Minibinder substitutions against a Pseudomonadota methyltransferase

The target is a methyltransferase from Pseudomonadota, possibly a single domain of the protein, and the binder is a 78-residue minibinder. The structures here are modeled, so every effect on binding is a prediction rather than a measurement.

Target sequence: MSINRPDGGLFPRPVNGDCAALLAEMASGCVDLFITSPPYFMGKSYDRSYRVEDFYKDVRSIAPDSSRIVRPGGNMAWQVGYHVTDSHLLPLDFAVHDVFRADESINLRNRIIWQFGHGTHAKRRFSGRHEMILWYGKGSDSYFDLDAVRVPQKYPGKKHYKGPRKGEYSGNPNGKNPSDVWDIPNVKAKHVEKTAHPCQFPIALAQRLVRALSPIGGLVFDPFNGSGTSGIAACLEGRQFLGADTSTEFCEIAVERYRQLQTETLPYRPIDRPILQPTGKEAVAKTPPHFAFREQD

Starting binder sequence: MRHLEIIIFEPDGNKLYVRSDGDTLTIEGVRPNGERLARLVRKDGDEPVLTILNPSVSPELIADMRADMAFLNFRRRP

In silico complex, binder last:
């Protein structure tokens, strides 16, 4: 199987280079879904002075071209967290929205809470257990496939108990709207998807976005490709992909993960795998069918 | 006008070197060992010109070069 070939093959190809320069040269309206989890320097040795103003500058530098390349009726999704300094929390979704709220060509469709069970343990604030996804649509309406992302009904046998529809099933038999609060495990040190990339989001999260926000065969673009999660999700869902990163090392990691996908050896957590309820014995996620590592945290 | 210099990683280990310079966009397909396979050049306003540098170059690589050039719109940003 070939991916991202003109003959309909689907191999996501990493691009090594400056994403601002690439975006400036990309044709207007060429992508169906812009999806990204941009890096933000989280107190690493040379990031200790990083501020929300620096994040603003980074988002601002690519925002006009990022919006321009999205097709009318297409979508843009920004997965972002927050930055904690000694005394402040800097919400990065506020920075993204402050940049894009002035763009009259796009409209915020949802603020999605991505919640998870693991994270930093704090002593002087409540521990962080969620991040955000901002979904923008290009134009007054945009592609959205709810049926592709429905989740199981909690009560599939429930029926209307009164009214003109009495005795009919009360829920959609194909599942329910997953809501704007998504419970998907984050990628920690022992997660089966973990690579050398410091800021990685799960394939299942990207798969849901790709399914809902792009048509089959559509083009998905990620200007901060990193270890290639968005490209894997696009491939799994039958979409084409282009992703950029300035790191040759991360491009090589992404290529290797794409090759593993082609040979069905890529370790990842399937999108339909349930979240285990803690029992005192089961503190880690279940092993995927074709590869297994025990999560610790 | 921005100058573009990127490398696209192909599944077979080949790379596409893409460069924008003034009114010209060049894509060159290259093997891991540095052997040049093909070059596709588009000058502003012209149709792209393909040069085969090694006859063993795959049709898939050439198709990728043409598709990638279609995304790149280097002239419209003076």
């Amino acid at each position: 199987m070939s991916i991202n070939r003109p003959d309909g093959g689907l191999f996501p190809r990493p691009v090594n280079g400056d994403c601002a320069a690439l975006l400036a040269e990309m044709a207007s309206g060429c992508v169906d879904l812009f999806i990204t989890s941009p890096p933000y320097f989280m107190g690493k040795s040379y990031d200790r002075s990083y501020r929300v103003e620096d994040f603003y500058k980074d988002v601002r530098s690519i925002a006009p071209d990022s919006s321009r390349i999205v097709r009318p009726g297409g979508n843009m999704a920004w997965q972002v967290g927050y930055h904690v300094t000694d005394s402040h929390l800097l919400p990065l979704d506020f920075a993204v929205h402050d940049v894009f709220r002035a763009d009259e060509s796009i409209n915020l469709r949802n603020r999605i809470i991505w919640q998870f069970g693991h994270g930093t343990h704090a002593k002087r604030r409540f521990s962080g257990r969620h991040e955000m996804i901002l979904w923008y649509g290009k134009g007054s309406d945009s592609y959205f496939d709810l049926d592709a992302v429905r989740v199981p009904q909690k009560y599939p046998g429930k029926k209307h108990y009164k009214g003109p529809r009495k005795g009919e099933y009360s829920g959609n038999p194909n599942g329910k709207n997953p809501s704007d609060v998504w419970d998907i495990p984050n990628v920690k040190a022992k997660h089966v998807e973990k690579t050398a990339h410091p800021c990685q989001f799960p394939i299942a999260l990207a798969q849901r976005l790709v399914r809902a926000l792009s048509p089959i065969g559509g083009l998905v673009f990620d200007p901060f490709n990193g270890s290639g999660t968005s490209g894997i999700a696009a491939c799994l869902e039958g979409r084409q992909f282009l992703g950029a990163d300035t790191s040759t090392e991360f491009c090589e990691i992404a290529v290797e993960r794409y090759r593993q996908l082609q040979t069905e050896t890529l370790p990842y957590r399937p999108i339909d795998r349930p979240i285990l309820q803690p029992t005192g014995k089961e503190a880690v996620a279940k092993t995927p069918p074709h590869f297994a590592f025990r999560e610790q945290d | 006008m921005r100058h573009l210099e990127i490398i696209i990683f192909e599944p077979d280990g080949n790379k596409l070197y893409v460069r924008s310079d003034g009114d010209t966009l060049t894509i060159e397909g290259v093997r891991p060992n540095g052997e040049r396979l093909a070059r596709l050049v588009r000058k502003d306003g012209d149709e792209p010109v393909l040069t085969i540098l090694n006859p063993s170059v795959s049709p898939e690589l050439i198709a990728d070069m043409r598709a990638d050039m279609a995304f790149l719109n280097f002239r419209r940003r003076p």

The site includes the target's loop from R13 to N16, helical residues A21 to E25, strand residues L219 and L242, and a helical surface around C251 and V255. The binder starts with its first strand hydrogen-bonded to the loop's backbone, while its first helix reaches target R13, L219 and L242.

Trial 1. With P to Y at position 11 and F to S at position 71, predicted binding is far weaker than for the starting sequence. Beforehand, binder loop residue P11 rests against target R5 and F11, and helix residue F71 against target C30, L219 and L242. The variant cannot be placed reliably, so its contacts are unknown. Serine may leave a hydrophobic patch uncovered, or tyrosine may disturb the loop, but the effects cannot be separated. The start remains the parent sequence.

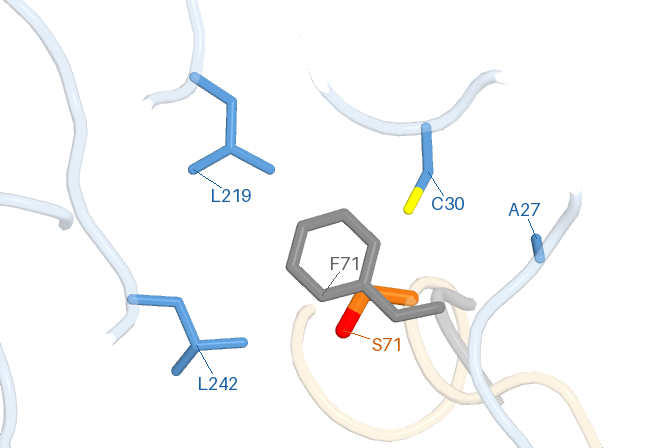
F to S at position 71 near target C30, L219 and L242, with the variant laid onto the earlier pose, the old side chain gray, the new one orange and target residues blue. Only one of the repeated predictions is pictured each time, with dashes for its possible hydrogen bonds; the description keeps to bonds found in a majority of the models.

Trial 2. The substitution I to T at position 7 makes predicted binding stronger. Both residues form a backbone hydrogen bond from the first strand to target N16, so the contacts do not explain the gain. Threonine keeps the branched shape that suits a strand, and its polarity may be better accommodated here. T7 enters the parent sequence.

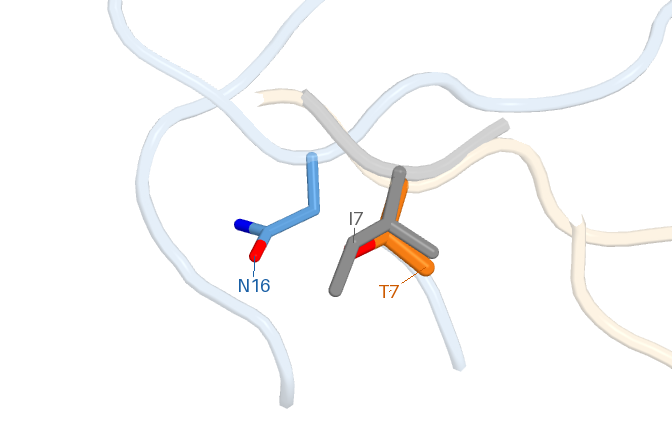
I to T at position 7, beside target N16.

Trial 3. Combining S to L at position 20 with R to L at position 76 gives stronger predicted binding. Neither original residue has a lasting target contact. Now binder L20, on the second strand, lies against target E25, and binder L76, in a loop, meets target E25 and M26. The leucines plausibly cover methionine and the nonpolar stem of glutamate. The pose also shifts: binder R75 gains a backbone hydrogen bond with target A27, and binder F9 reaches target T248. Binder P11 trades its contact with target F11 and its hydrogen bond to target R259 for packing against R259, while binder F71 leaves target M26. Both substitutions are carried forward, with the credit belonging to the pair.

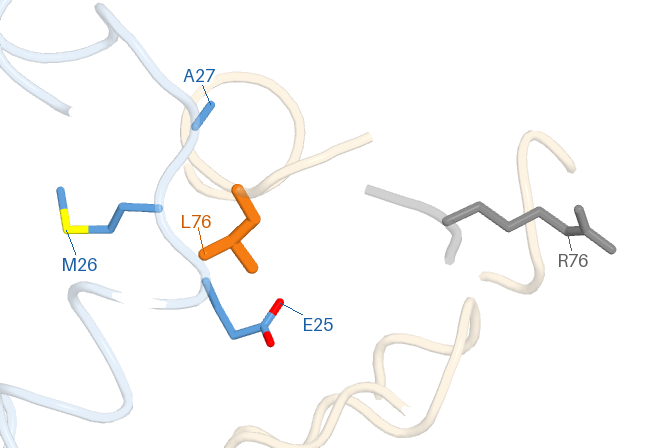
R to L at position 76 near target E25, M26 and A27, with the old binder laid onto the new pose.

Trial 4. Predicted binding is about the same after R to K at position 2 and E to K at position 10. Binder loop residue 2 still touches target E25 but loses its salt bridge. On the first strand, binder E10's salt bridge to target R13 gives way to two neighboring positive charges. New packing elsewhere, including binder D68 and F71 against target R13, may offset these costs. The parent sequence stays.

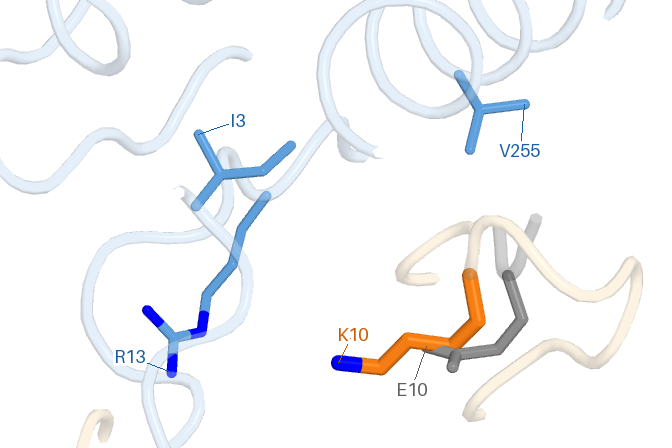
E to K at position 10, with target I3, R13 and V255.

Trial 5. Changing D to Q at position 68 leaves predicted binding essentially unchanged. The aspartate on the binder's helix forms a salt bridge with target R13, whereas neutral glutamine only grazes target L10 and R13. This charge pair seems to add little overall, perhaps because water competes for both partners. D68 is retained.

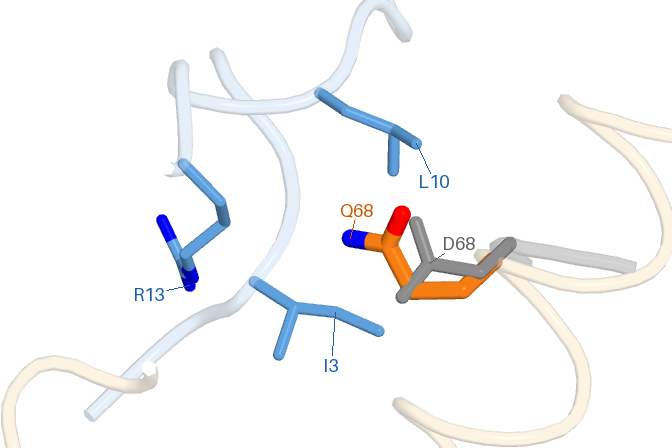
D to Q at position 68, with target I3, L10 and R13.

Trial 6. Predicted binding becomes weaker with L to Y at position 76. Leucine sits against target E25 and M26, but tyrosine finds no stable contact. Neighboring binder R75 also loses its backbone hydrogen bond with target A27 and its packing against target L219. The larger, rigid ring probably fits poorly and displaces this segment. The parent sequence keeps L76.

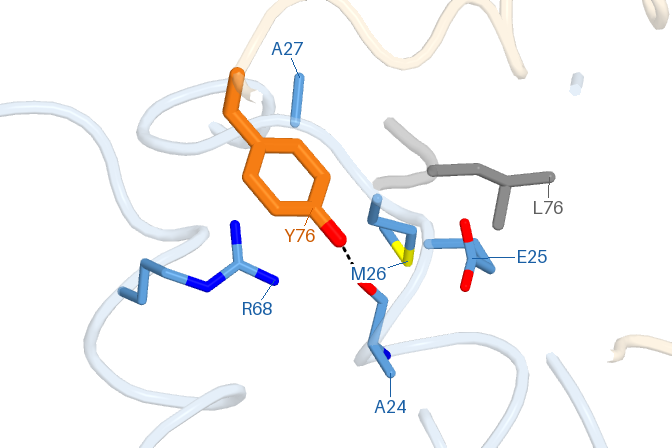
L to Y at position 76 near target E25, M26 and A27, with the old binder laid onto the new pose.

Trial 7. Together, F to Q at position 9 and D to I at position 64 yield weaker predicted binding. From the first strand, binder F9 spans target P14, N16, T248, C251, E252 and V255. Glutamine keeps only the packing and backbone hydrogen bond with P14. On the binder's helix, residue 64 exchanges contact with target I3 for a glancing touch on target R13. Losing the ring's broad coverage is the likelier cause, although it is not isolated. Neither substitution is kept.

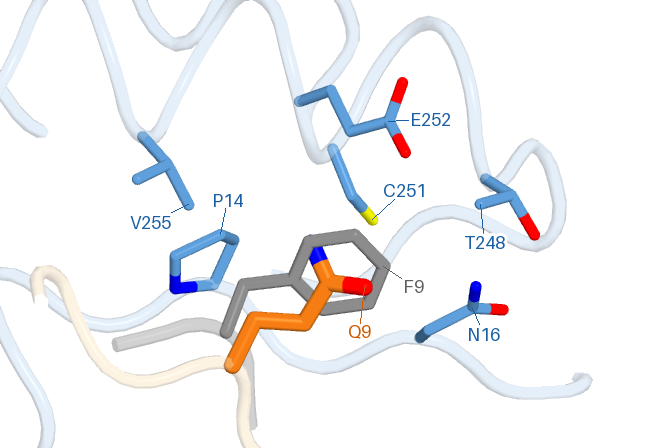
F to Q at position 9, among target P14, N16, T248, C251, E252 and V255.

Trial 8. K to L at position 15 has little effect on predicted binding. This second-strand lysine only brushes target E252, and leucine makes no persistent contact, so the added hydrophobic surface apparently has nothing to cover. A salt bridge appears between binder D64 and target R5 without evident benefit. The parent sequence is unchanged.

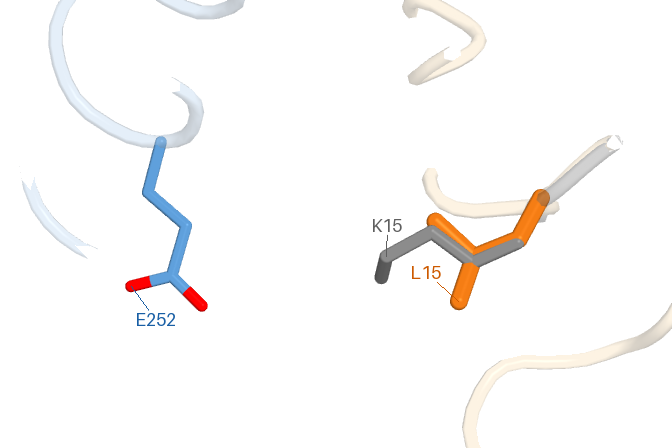
K to L at position 15, near target E252.

Trial 9. Weaker predicted binding follows L to F at position 4 and I to Y at position 6. Both lie on the first strand. Binder F4 meets the same target residues as leucine, A21, L22 and E25, while binder Y6 keeps target V15 and adds L22. The contacts alone do not account for the decline, though the rings may crowd the strand against the target helix. Both substitutions are dropped.

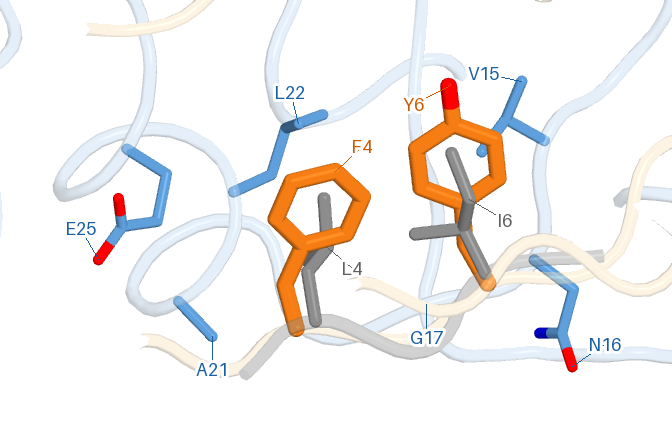
L to F at position 4 and I to Y at position 6, with target V15, A21, L22 and E25.

Trial 10. For L to G at position 4 with E to D at position 60, predicted binding is weaker. Glycine gives up leucine's packing against target A21, L22 and E25, and binder R2 loses its salt bridge to E25. On the binder's helix, D60 forms a hydrogen bond to the backbone of target M1, which glutamate scarcely reaches. Lost packing and a more flexible strand probably outweigh that bond, though the two effects are mixed. The parent sequence stands.

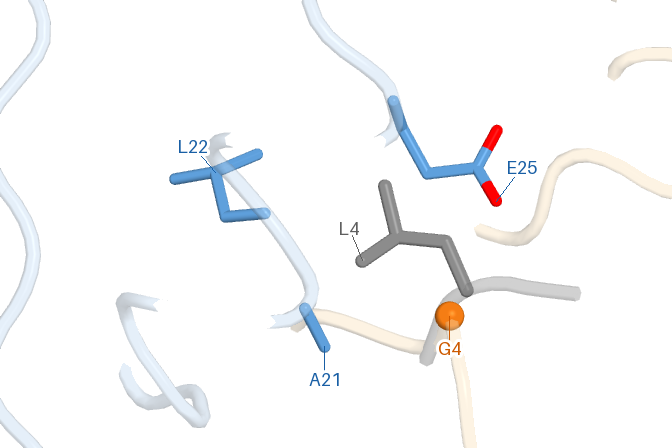
L to G at position 4, facing target A21, L22 and E25.

Trial 11. I to E at position 8 results in weaker predicted binding. Isoleucine on the first strand lies against target R13. Glutamate keeps that contact, adds a salt bridge to it and touches target V15, so the contacts look favorable. The cost of partly burying a charge, or glutamate's lower preference for strands, may exceed what the bridge returns. I8 stays.

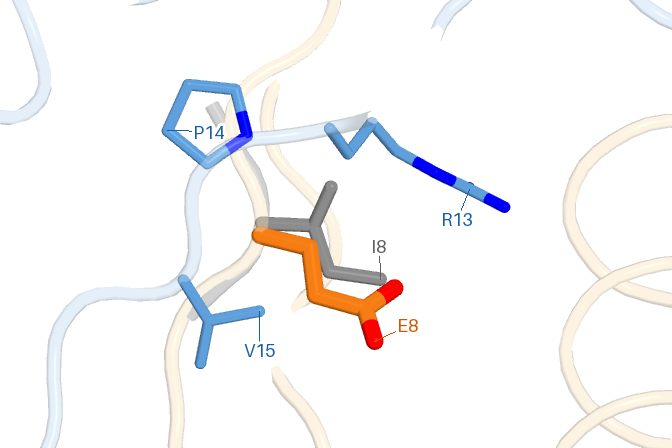
I to E at position 8, alongside target R13, P14 and V15.

Trial 12. Predicted binding holds about level with E to R at position 60. Glutamate on the binder's helix hardly meets target M1, while arginine lies against target M1 and S2. Chain ends are often mobile, which may make contact there worth little. The substitution is not carried forward.

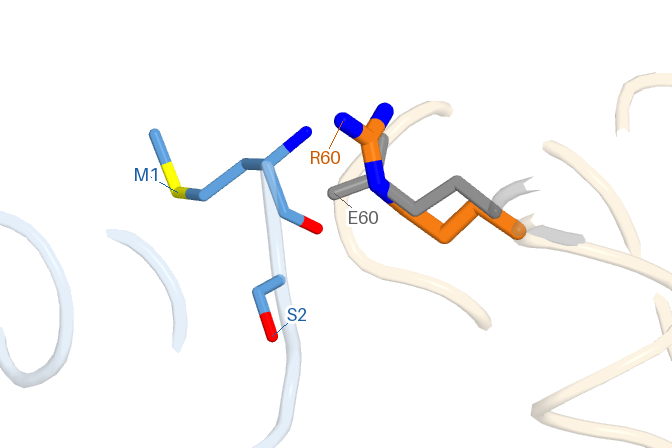
E to R at position 60, near target M1 and S2.

Trial 13. E to W at position 10 makes no appreciable difference to predicted binding. Packing against target P6 and F11 replaces the salt bridge with target R13. Binder P11 gains contact with target F11, V255 and Y258, while binder F9 loses its packing against target P14. As with lysine here, gains and losses may cancel. The parent sequence retains E10.

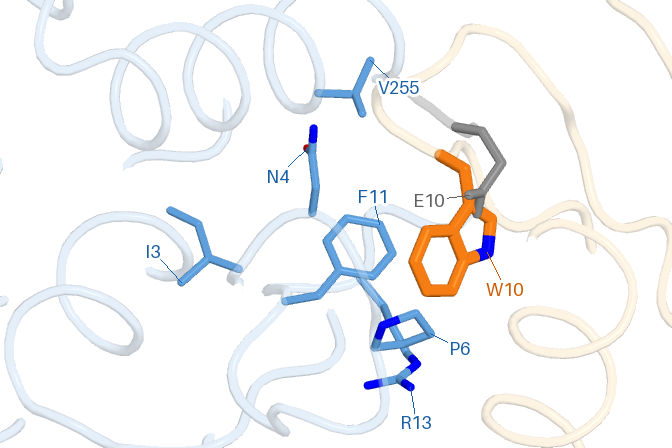
E to W at position 10, with target P6, F11 and R13.

Trial 14. Pairing F to V at position 71 with R to N at position 77 makes predicted binding far weaker. Binder F71 covers target L219 and L242, and binder loop residue R77 hydrogen-bonds to the backbone of target A24 and E25 while resting against E25. Neither replacement holds a target contact. Both variants lacking F71 fare very poorly, suggesting that this patch needs a large hydrophobic side chain, but each carries a second substitution. Neither change is adopted.

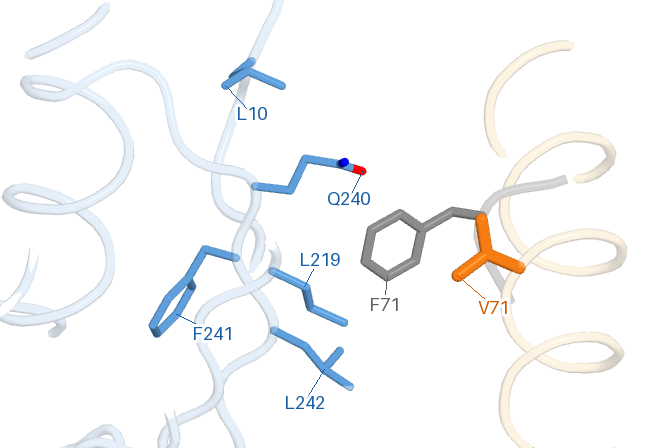
F to V at position 71, facing target L219, Q240 and L242.

Trial 15. With D to V at position 64, predicted binding is much as before. Aspartate and valine both contact target I3 from the binder's helix, which suggests that charge matters little at this position. The parent sequence keeps D64.

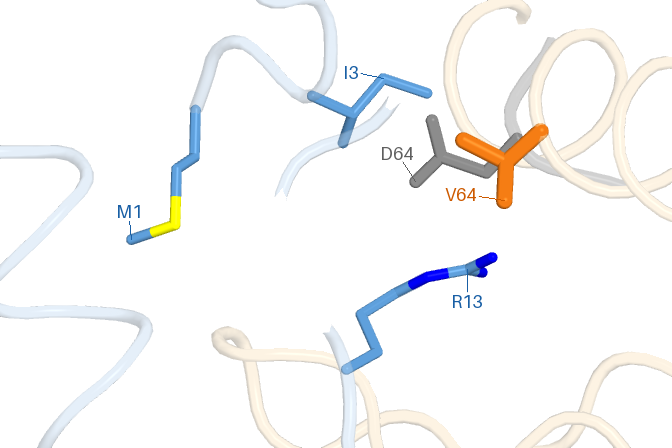
D to V at position 64, with target M1, I3 and R13.

Trial 16. On its own, L to F at position 4 gives weaker predicted binding. Both side chains touch target A21, L22 and E25, so the difference presumably lies in shape, with leucine fitting the helix better than a flat ring. This substitution could account for the decline in trial 9, leaving the effect of binder Y6 unresolved. L4 is retained.

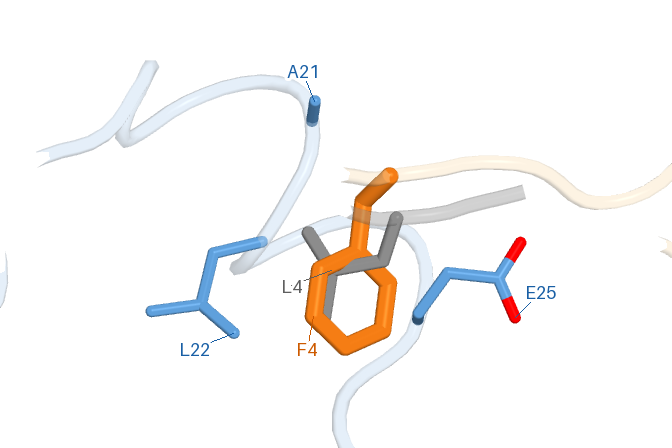
L to F at position 4, against target A21, L22 and E25.

The best design overall is the parent sequence from trial 3, carrying I to T at position 7, S to L at position 20 and R to L at position 76. Its predicted binding is far stronger than the start's, and its interface is modeled with confidence.

Final binder sequence: MRHLEITIFEPDGNKLYVRLDGDTLTIEGVRPNGERLARLVRKDGDEPVLTILNPSVSPELIADMRADMAFLNFRLRP

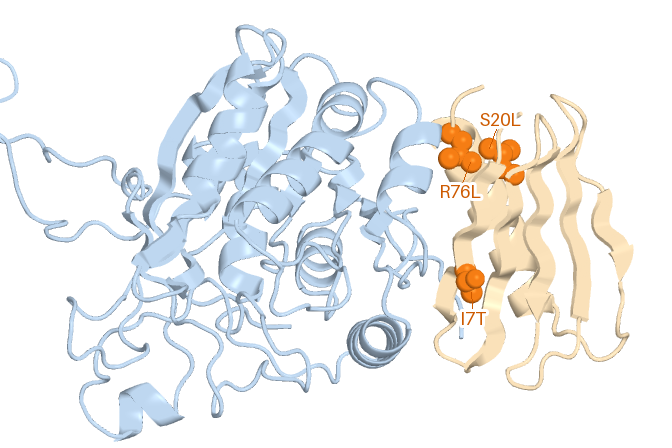
The whole final complex, with the target pale blue, the binder pale orange and side chains that differ from the start as orange spheres.

The predictions favor a binder whose first strand pairs with the backbone of target P14 and N16, with threonine preferred to isoleucine at position 7. They favor aliphatic side chains of moderate size: binder L4 against target A21, L22 and E25, binder I8 against target R13, and binder L76 against target E25 and M26, accompanied by binder L20. Evidence from paired substitutions also supports aromatic F9 on the target surface around C251 and V255, aromatic F71 over target L219 and L242, and binder R77 along the backbone of target A24 and E25.

The predictions argue against phenylalanine at binder position 4, tyrosine at 76 and glutamate at 8, and less directly against small or polar replacements at 4, 9 and 71. Binder positions 10, 15, 60, 64 and 68 each tolerate a change of charge without predicted gain. Overall, well-fitted nonpolar packing and backbone hydrogen bonds appear to matter more on this target than additional salt bridges.